# Substitutions in a minibinder against farnesyl diphosphate synthase

The target was farnesyl diphosphate synthase from Bacillota.

Target sequence: MELGNELNEYKDIIESELDKTLPNEGMLQEKVFKAMRYSIFAGGKRLRPILTLKACKLISGDYKKALPFALALEMIHTYSLIHDDLPAMDDDDYRRGKLTNHKVYGEDIAILAGDALLNYAYETMIDAIKNNKNYRNEYINAFIEIAKAAGVFGMIGGQVVDVLSEGKDIGEETLKFIHKNKTSALIEASIVAGAIIGGATEQEINKLRQYGKAIGLGYQIRDDILDEIGDINKLGKDIGSDEENNKVTYVAMYGLEKSIEETKRLSEIAKNALKLFEHKETVDFFKRLCNYLVEREV

Starting binder: GLRERVRARLRKLNAERLEILIFMLREAADPSNPLYNGGPPFQDGNPPTDARRARYSMVADVAEEVLAELQ

The predicted pose of the binder on its target:
């Protein structure tokens, strides 16, 4: 099956399950329900929840027990987007091709919708733990992975450093901290949580963690390359020159040549991490995703 | 012009790096791309504008010309 077709199949499952899980109209607080749903259903590729379901299926042959955690990860991701777009933050008017939450609902409701999505993600996972005694230990360990990845030692910690770094010259250490924590922590947790729910061994978890780190960074570098190329003001300048000091990207730090080579290296690292799983179903999905960094699918 | 400045930058790349870059640009320029039809895959940003897609295509065209010079 082509990668795109497989992604669309899982996206449809996730969107159907989100629609069933998120609160609906008919209550006094319903405006926040509408605001939550607005951002969730504005679009998105659903890559984090897809990775959770696929990792669970890779280990156990079935994705269904990971559904509550996959949905929670998408809620957490979406809350972070709502808050990142706020005037006090990135001050963005568009997200997923549509007006940002605060442009539609105002800042007060947008703040509350982000809060609500974060809290509802935890409610969803806690309800799954409560209602499923057969997987309780796996569910608790997956919850721990997600909660830490979303928190001050993960995504929020990365966002704090990103905010404090705005408009400043930053070094390699700060750039790596932001990429690791703001961007990659939740991607890594998406894969690891699915593996845990599937019953993965410590060795399997460690390899899937390595895969998640490599994929997260690899796609971020690809995004930085495309951002550089798409900006006409940067296109005619030498990469990595002192005159480019205000942009904090991998390309600005290391140049175009090294950035391209790093995507290839990270694709190979991710592929090597999958060698433990070559005889399991669905491993091919993970191989295709890492190969897609550098070459067209055959 | 701009095309010649782009060419000068791309001549610093070897054939393998040019091939990877061409792949990235052609995929990003394609509005039907499963991973970029909606913006960067993990960031859930905005889809590239038509102007940005055109720039991706122009740079890919130049990269193919530079690659041909190496062969």
């Amino acid at each position: 099956m082509e990668l795109g077709n497989e992604l669309n199949e899982y996206k449809d499952i996730i969107e159907s399950e989100l629609d069933k899980t998120l609160p609906n109209e008919g209550m006094l607080q319903e405006k926040v329900f509408k605001a939550m749903r607005y951002s969730i259903f504005a679009g998105g590729k659903r890559l984090r929840p897809i990775l959770t379901l696929k990792a669970c299926k890779l280990i156990s042959g079935d994705y269904k027990k990971a559904l509550p955690f996959a949905l929670a990860l998408e809620m957490i991701h979406t809350y972070s987007l709502i808050h990142d777009d706020l005037p006090a933050m990135d001050d963005d008017d568009y997200r997923r091709g549509k007006l940002t939450n605060h442009k539609v609902y105002g800042e007060d409701i947008a703040i509350l919708a982000g809060d609500a999505l974060l809290n509802y993600a935890y409610e969803t996972m806690i309800d799954a733990i409560k209602n499923n005694k057969n997987y309780r230990n796996e569910y608790i360990n997956a919850f721990i992975e997600i909660a830490k990845a979303a928190g001050v030692f993960g995504m929020i910690g990365g966002q704090v450093v990103d905010v404090l770094s705005e408009g400043k010259d930053i070094g390699e250490e700060t750039l790596k901290f932001i990429h690791k924590n703001k961007t990659s922590a939740l991607i890594e947790a998406s894969i690891v949580a699915g593996a845990i729910i599937g019953g993965a061994t410590e060795q399997e978890i460690n390899k899937l963690r390595q895969y998640g780190k490599a994929i997260g960074l690899g796609y971020q570098i690809r995004d930085d390359i495309l951002d550089e190329i798409g900006d006409i003001n940067k296109l005619g300048k030498d990469i990595g020159s002192d005159e480019e000091n205000n942009k904090v990207t991998y390309v600005a730090m290391y140049g175009l040549e090294k950035s391209i080579e790093e995507t290839k290296r990270l694709s190979e690292i991710a592929k090597n991490a999958l060698k433990l799983f070559e005889h399991k179903e669905t491993v091919d999905f993970f191989k295709r995703l890492c190969n897609y960094l550098v070459e067209r699918e055959v | 012009g701009l095309r010649e400045r782009v060419r000068a930058r791309l001549r610093k790349l070897n054939a393998e790096r040019l091939e990877i870059l061409i792949f990235m640009l052609r995929e990003a320029a394609d509005p039907s791309n499963p991973l970029y039809n909606g913006g960067p895959p993990f960031q859930d940003g905005n889809p590239p504008t038509d102007a940005r897609r055109a720039r991706y295509s122009m740079v890919a065209d130049v990269a193919e010309e530079v690659l041909a010079e190496l062969q």

All structures here were computed, so read every effect on binding as a prediction, not a measurement.

## 1. Leu25Tyr/Gly39Ala

We begin with binder Leu25, which lay in the second helix against the target's Ile229, and Gly39, a loop residue whose backbone hydrogen-bonded to target Lys45. The predicted verdict on Leu25Tyr/Gly39Ala was an impaired binder, so the starting design remained the incumbent.

The tyrosine added hydrogen bonds to the target backbone at Ile225, Leu226 and Gly230, but the alanine lost the bond to Lys45. That loss, or the ring's bulk, may have outweighed the gains.

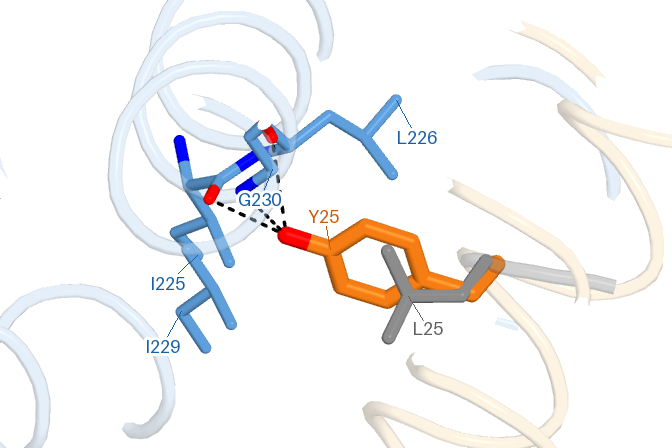
Leu25Tyr beside target Ile225, Leu226, Ile229 and Gly230, with the old side chain gray, the new one orange and target residues blue. Dashes in these pictures mark polar contacts in a single prediction; the description keeps to bonds found in a majority of the models.

## 2. Gln43Ser/Tyr56Trp

The binder's loop residue Gln43 hydrogen-bonded to target Gln220 and Arg95, while Tyr56, in the third helix, covered target Leu226, Ile229 and Gly230. With Gln43Ser/Tyr56Trp, modelled binding rose, and this design became the incumbent.

Serine kept only its backbone bond to Arg95, and tryptophan kept all the tyrosine's partners. Perhaps the broader ring covered that nonpolar patch better, though the contacts alone did not explain the gain.

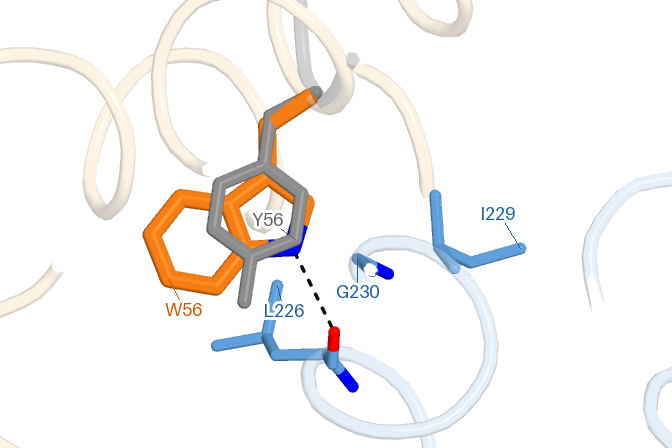
Tyr56Trp with target Leu226, Ile229 and Gly230.

## 3. Glu16Lys/Leu25Pro

In the binder's second helix, Glu16 formed a salt bridge with target Lys264, and Leu25 met target Ile229. For Glu16Lys/Leu25Pro, predicted binding was far lower.

Lys16 now set one positive charge beside another. Proline still reached Ile229, but it lacks the amide hydrogen a helix relies on. Either substitution could have done the damage.

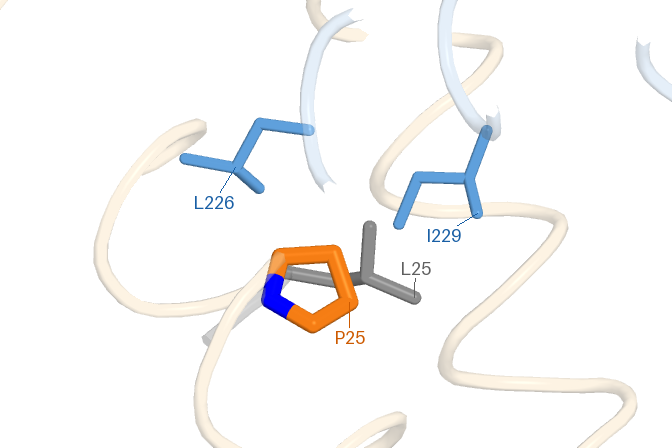
Leu25Pro near target Leu226 and Ile229.

## 4. Glu27Gly/Arg55Lys

Binder Glu27 engaged target Tyr292 and Arg296, while Arg55 bonded to the backbone of target Gly230 and touched Ile232. Glu27Gly/Arg55Lys came out as a roughly equivalent binder in prediction, and the incumbent stayed.

Glycine made no lasting contact, and lysine retained only Ile232. Apparently those polar interactions were dispensable, or new contacts elsewhere compensated.

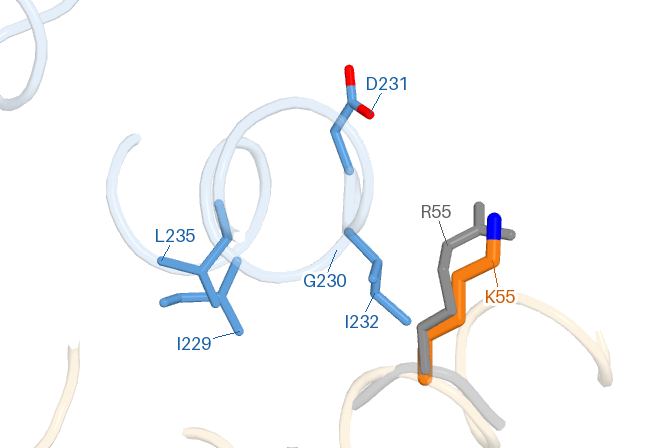
Arg55Lys near target Gly230, Ile232 and Leu235.

## 5. Ala28Tyr/Gly38Asp

Now take two small binder residues: helical Ala28 rested on target Leu226, and loop Gly38 grazed target Lys45. When Ala28Tyr/Gly38Asp was tried, modelled binding dropped sharply.

The tyrosine reached target Arg222 as well, but the aspartate formed no salt bridge with Lys45. The ring may have crowded the interface, or the loop may have needed glycine's flexibility.

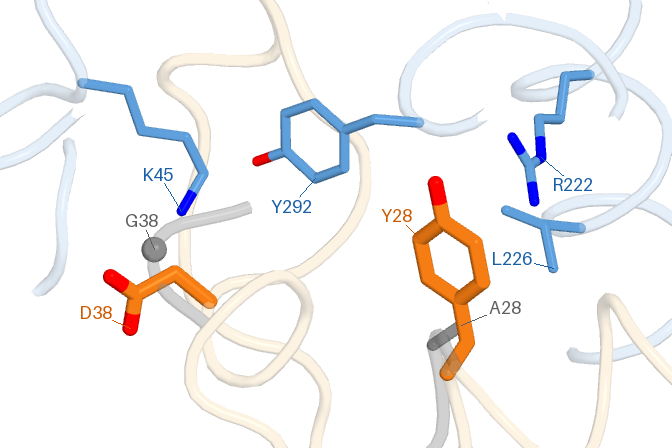
Ala28Tyr/Gly38Asp with target Lys45, Arg222, Leu226 and Tyr292.

## 6. Pro40Ala/Phe42Met

In the binder's loop, Pro40 touched target Asp223. Phe42 sat among target Leu47, Leu51, Ile187 and Tyr219, its backbone bonded to Arg48. For Pro40Ala/Phe42Met, computed binding was lower.

Alanine kept Asp223, but methionine lost both Leu51 and Arg48. A flexible chain plausibly filled this hydrophobic pocket less well than a flat ring.

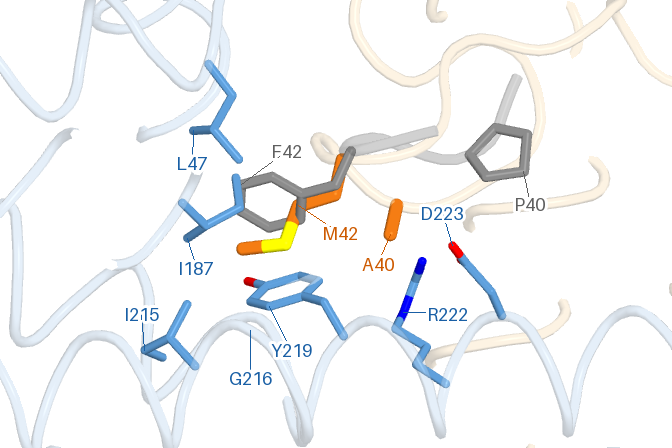
Pro40Ala/Phe42Met among target Leu47, Ile187, Tyr219 and Asp223.

## 7. Arg9Trp/Arg52Gln

Binder Arg9, in the first helix, paired with target Glu228 and the Lys237 backbone. Arg52, in the third, paired with target Asp227 and touched Gly230. The prediction for Arg9Trp/Arg52Gln was an about equivalent binder, leaving the incumbent in place.

Both salt bridges vanished, and glutamine found no stable partner. Tryptophan, however, settled against target Ile229, Leu235, Gly236 and Leu256, so nonpolar burial may have balanced the losses.

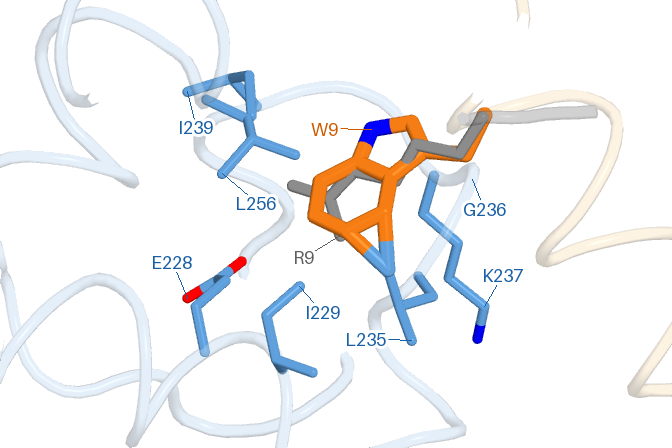
Arg9Trp with target Glu228, Ile229, Leu235 and Leu256.

## 8. Leu25Phe/Asn33Leu

We return to binder Leu25, against target Ile229, this time with loop residue Asn33, which hydrogen-bonded to target Tyr292. With Leu25Phe/Asn33Leu, predicted binding fell steeply.

Phenylalanine added target Ile225 and Leu226, and Leu33 still bonded to Tyr292 through its backbone. Yet binder Arg9 and Ile20 lost contacts, hinting that the helices had shifted. Leu25 may simply have fitted best, though it was never changed alone.

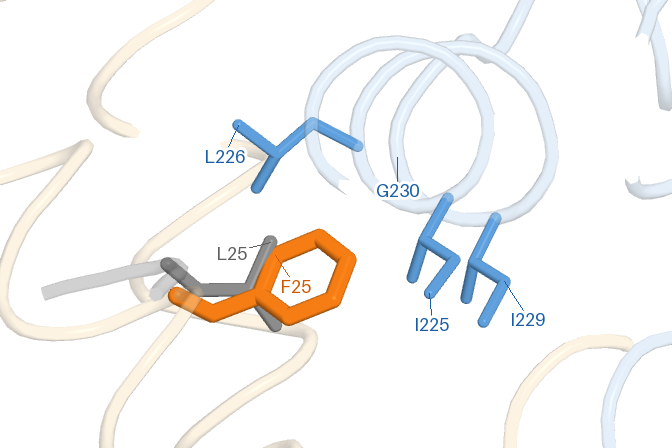
Leu25Phe beside target Ile225, Leu226 and Ile229.

## 9. Phe42Ile/Trp56Leu

Binder Phe42 occupied the pocket lined by target Leu47, Leu51, Ile187 and Tyr219, while Trp56 covered the patch around target Leu226. For Phe42Ile/Trp56Leu, expected binding was much lower.

Isoleucine missed Leu51, as methionine had, and leucine only brushed its patch. Both sites seemed to want a large ring, although their shares of the loss could not be separated.

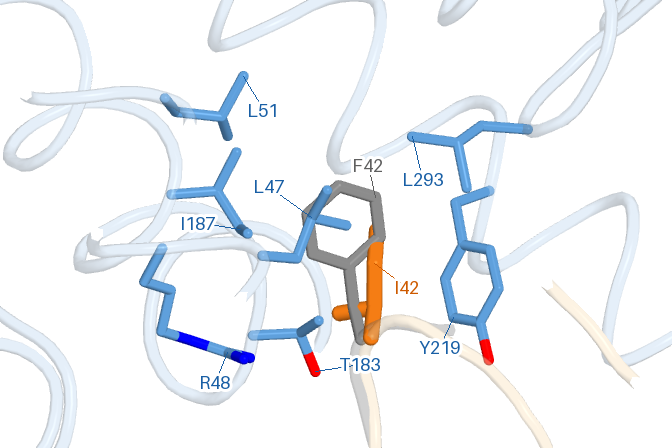
Phe42Ile among target Leu47, Leu51, Ile187 and Tyr219.

## 10. Lys12Glu/Ile20Asn

Lys12, in the binder's first helix, formed a salt bridge with target Asp238. Ile20, in the second, nestled against target Ile260, Lys264 and Val294. The modelled verdict on Lys12Glu/Ile20Asn was a severely impaired binder.

Glutamate lost the bridge and skimmed target Glu257, while asparagine left the isoleucine's partners for a hydrogen bond to target Glu295. That was probably poor payment for a lost ion pair and lost hydrophobic contact.

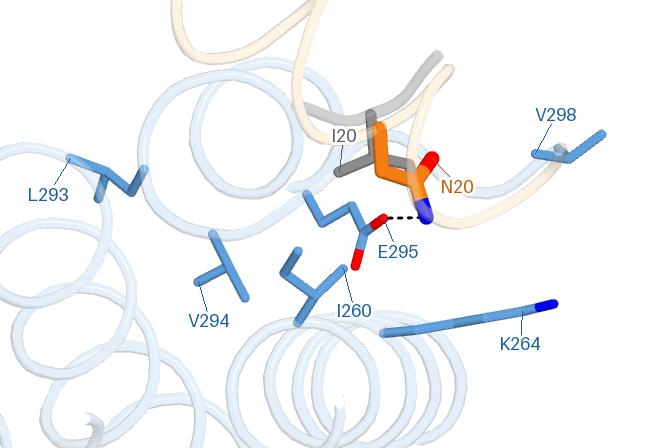
Ile20Asn near target Ile260, Lys264, Val294 and Glu295.

## 11. Glu16Asp/Tyr36Glu

Binder Glu16 paired with target Lys264, while loop residue Tyr36 hydrogen-bonded to target Arg222 and leaned on Leu226. When Glu16Asp/Tyr36Glu was tried, modelled binding rose, giving a new incumbent.

Aspartate preserved the bridge to Lys264. Glu36 gained a salt bridge with Arg222 and a hydrogen bond to target Tyr292. That charge match was a likely contributor, although the two substitutions were not tested apart.

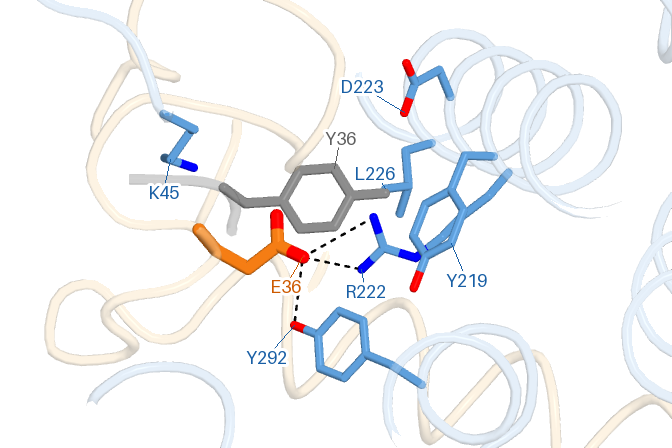
Tyr36Glu with target Arg222, Leu226 and Tyr292.

## 12. Leu35Tyr/Pro40Tyr

In the same binder loop, Leu35 contacted target Leu3, Leu7 and Tyr292, and Pro40 touched target Asp223. For Leu35Tyr/Pro40Tyr, predicted binding was lower.

Both tyrosines kept those partners and added hydrogen bonds, Tyr35 to the target's Gly4 backbone and Tyr40 to its Asp227. The contacts did not explain the decline, though two bulky rings may have strained the loop.

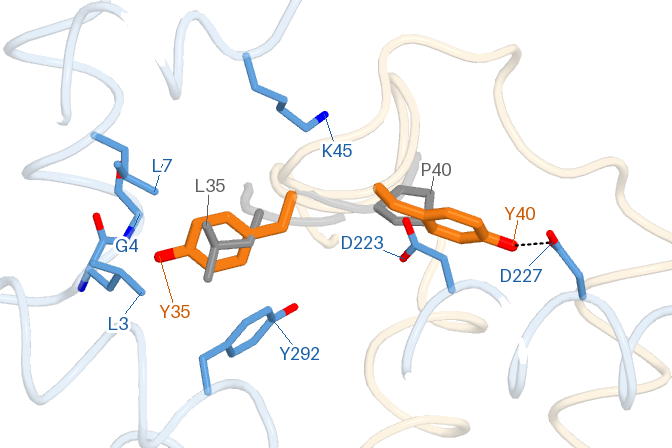
Leu35Tyr/Pro40Tyr with target Gly4, Leu7, Asp223, Asp227 and Tyr292.

## 13. Arg9Trp/Pro40Gly

Binder Arg9 now engaged target Glu228, Ile239 and the backbone of Lys234 and Lys237, while Pro40 still met target Asp223. The computed verdict on Arg9Trp/Pro40Gly was an improved binder, and it became the incumbent.

Tryptophan lay against target Ile229, Ile239 and Leu256. Gly40 made a backbone bond to target Lys45, as did binder Ser43, while Gly39 lost its own. Glycine may have let the loop resettle in a way alanine and tyrosine could not. Recall that Arg9Trp was neutral alongside Arg52Gln, but the partner and background differed, so neither substitution earned sole credit.

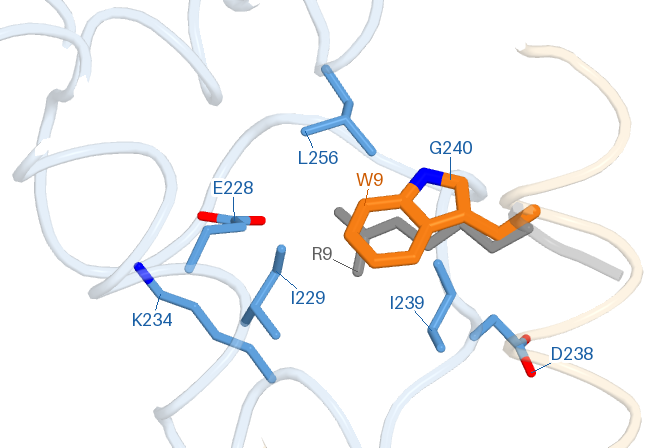
Arg9Trp with target Glu228, Ile229, Ile239 and Leu256.

## 14. Leu21Met/Glu27Asp

In the binder's second helix, Leu21 touched target Ile229 and Ile260, and Glu27 met target Tyr292 and paired with Arg296. With Leu21Met/Glu27Asp, modelled binding dropped.

Both new residues kept those partners, but binder Phe23 lost target Tyr292 and Val294. Since the design with glycine at 27 had held level, a lost role for glutamate seemed less likely than a small shift in helix packing.

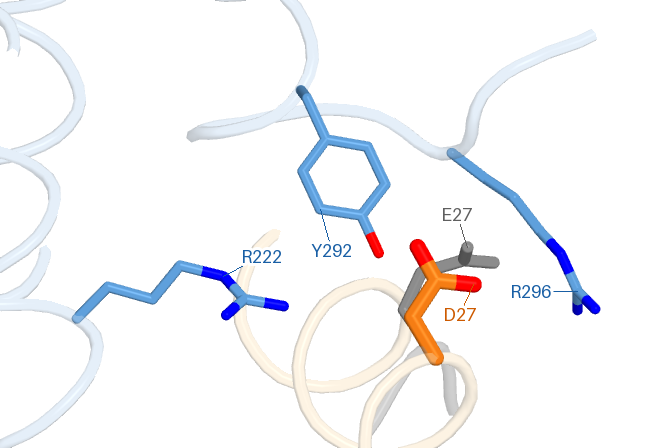
Glu27Asp with target Arg222, Tyr292 and Arg296.

## What this target wants from a binder

The best was design 13, carrying Arg9Trp/Glu16Asp/Tyr36Glu/Pro40Gly/Gln43Ser/Tyr56Trp. It was predicted to bind far better than the start, with a confidently modelled interface.

Final binder: GLRERVRAWLRKLNADRLEILIFMLREAADPSNPLENGGGPFSDGNPPTDARRARWSMVADVAEEVLAELQ

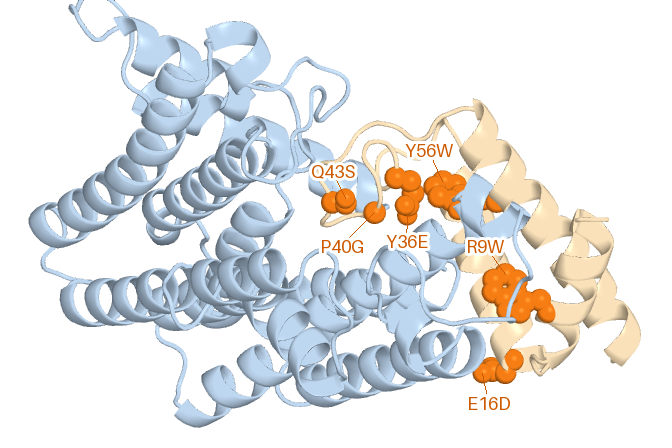
The final complex, with the target pale blue, the binder pale orange and side chains that differ from the start shown as orange spheres.

Substitutions always came in pairs, so the lessons for single positions are inferences. The predictions favored large aromatics on the binder: Phe42 in the pocket around target Leu51 and Tyr219, and Trp56 over target Leu226 and Ile229, with Trp9 also accommodated near target Leu256. They favored keeping aliphatic Ile20, Leu21 and Leu25 along the second helix, and acids at binder positions 16 and 36, facing target Lys264 and Arg222. Binder Asp44 and Asn46 gripped the target loop around Arg96, but were never varied.

The predictions also favored small residues at binder positions 28, 38, 39, 40 and 43, while the polar contacts at 27, 52 and 55 looked more negotiable. They argued against reversing paired charges, putting proline in the second helix, making position 20 polar, and adding bulk merely to gain contacts.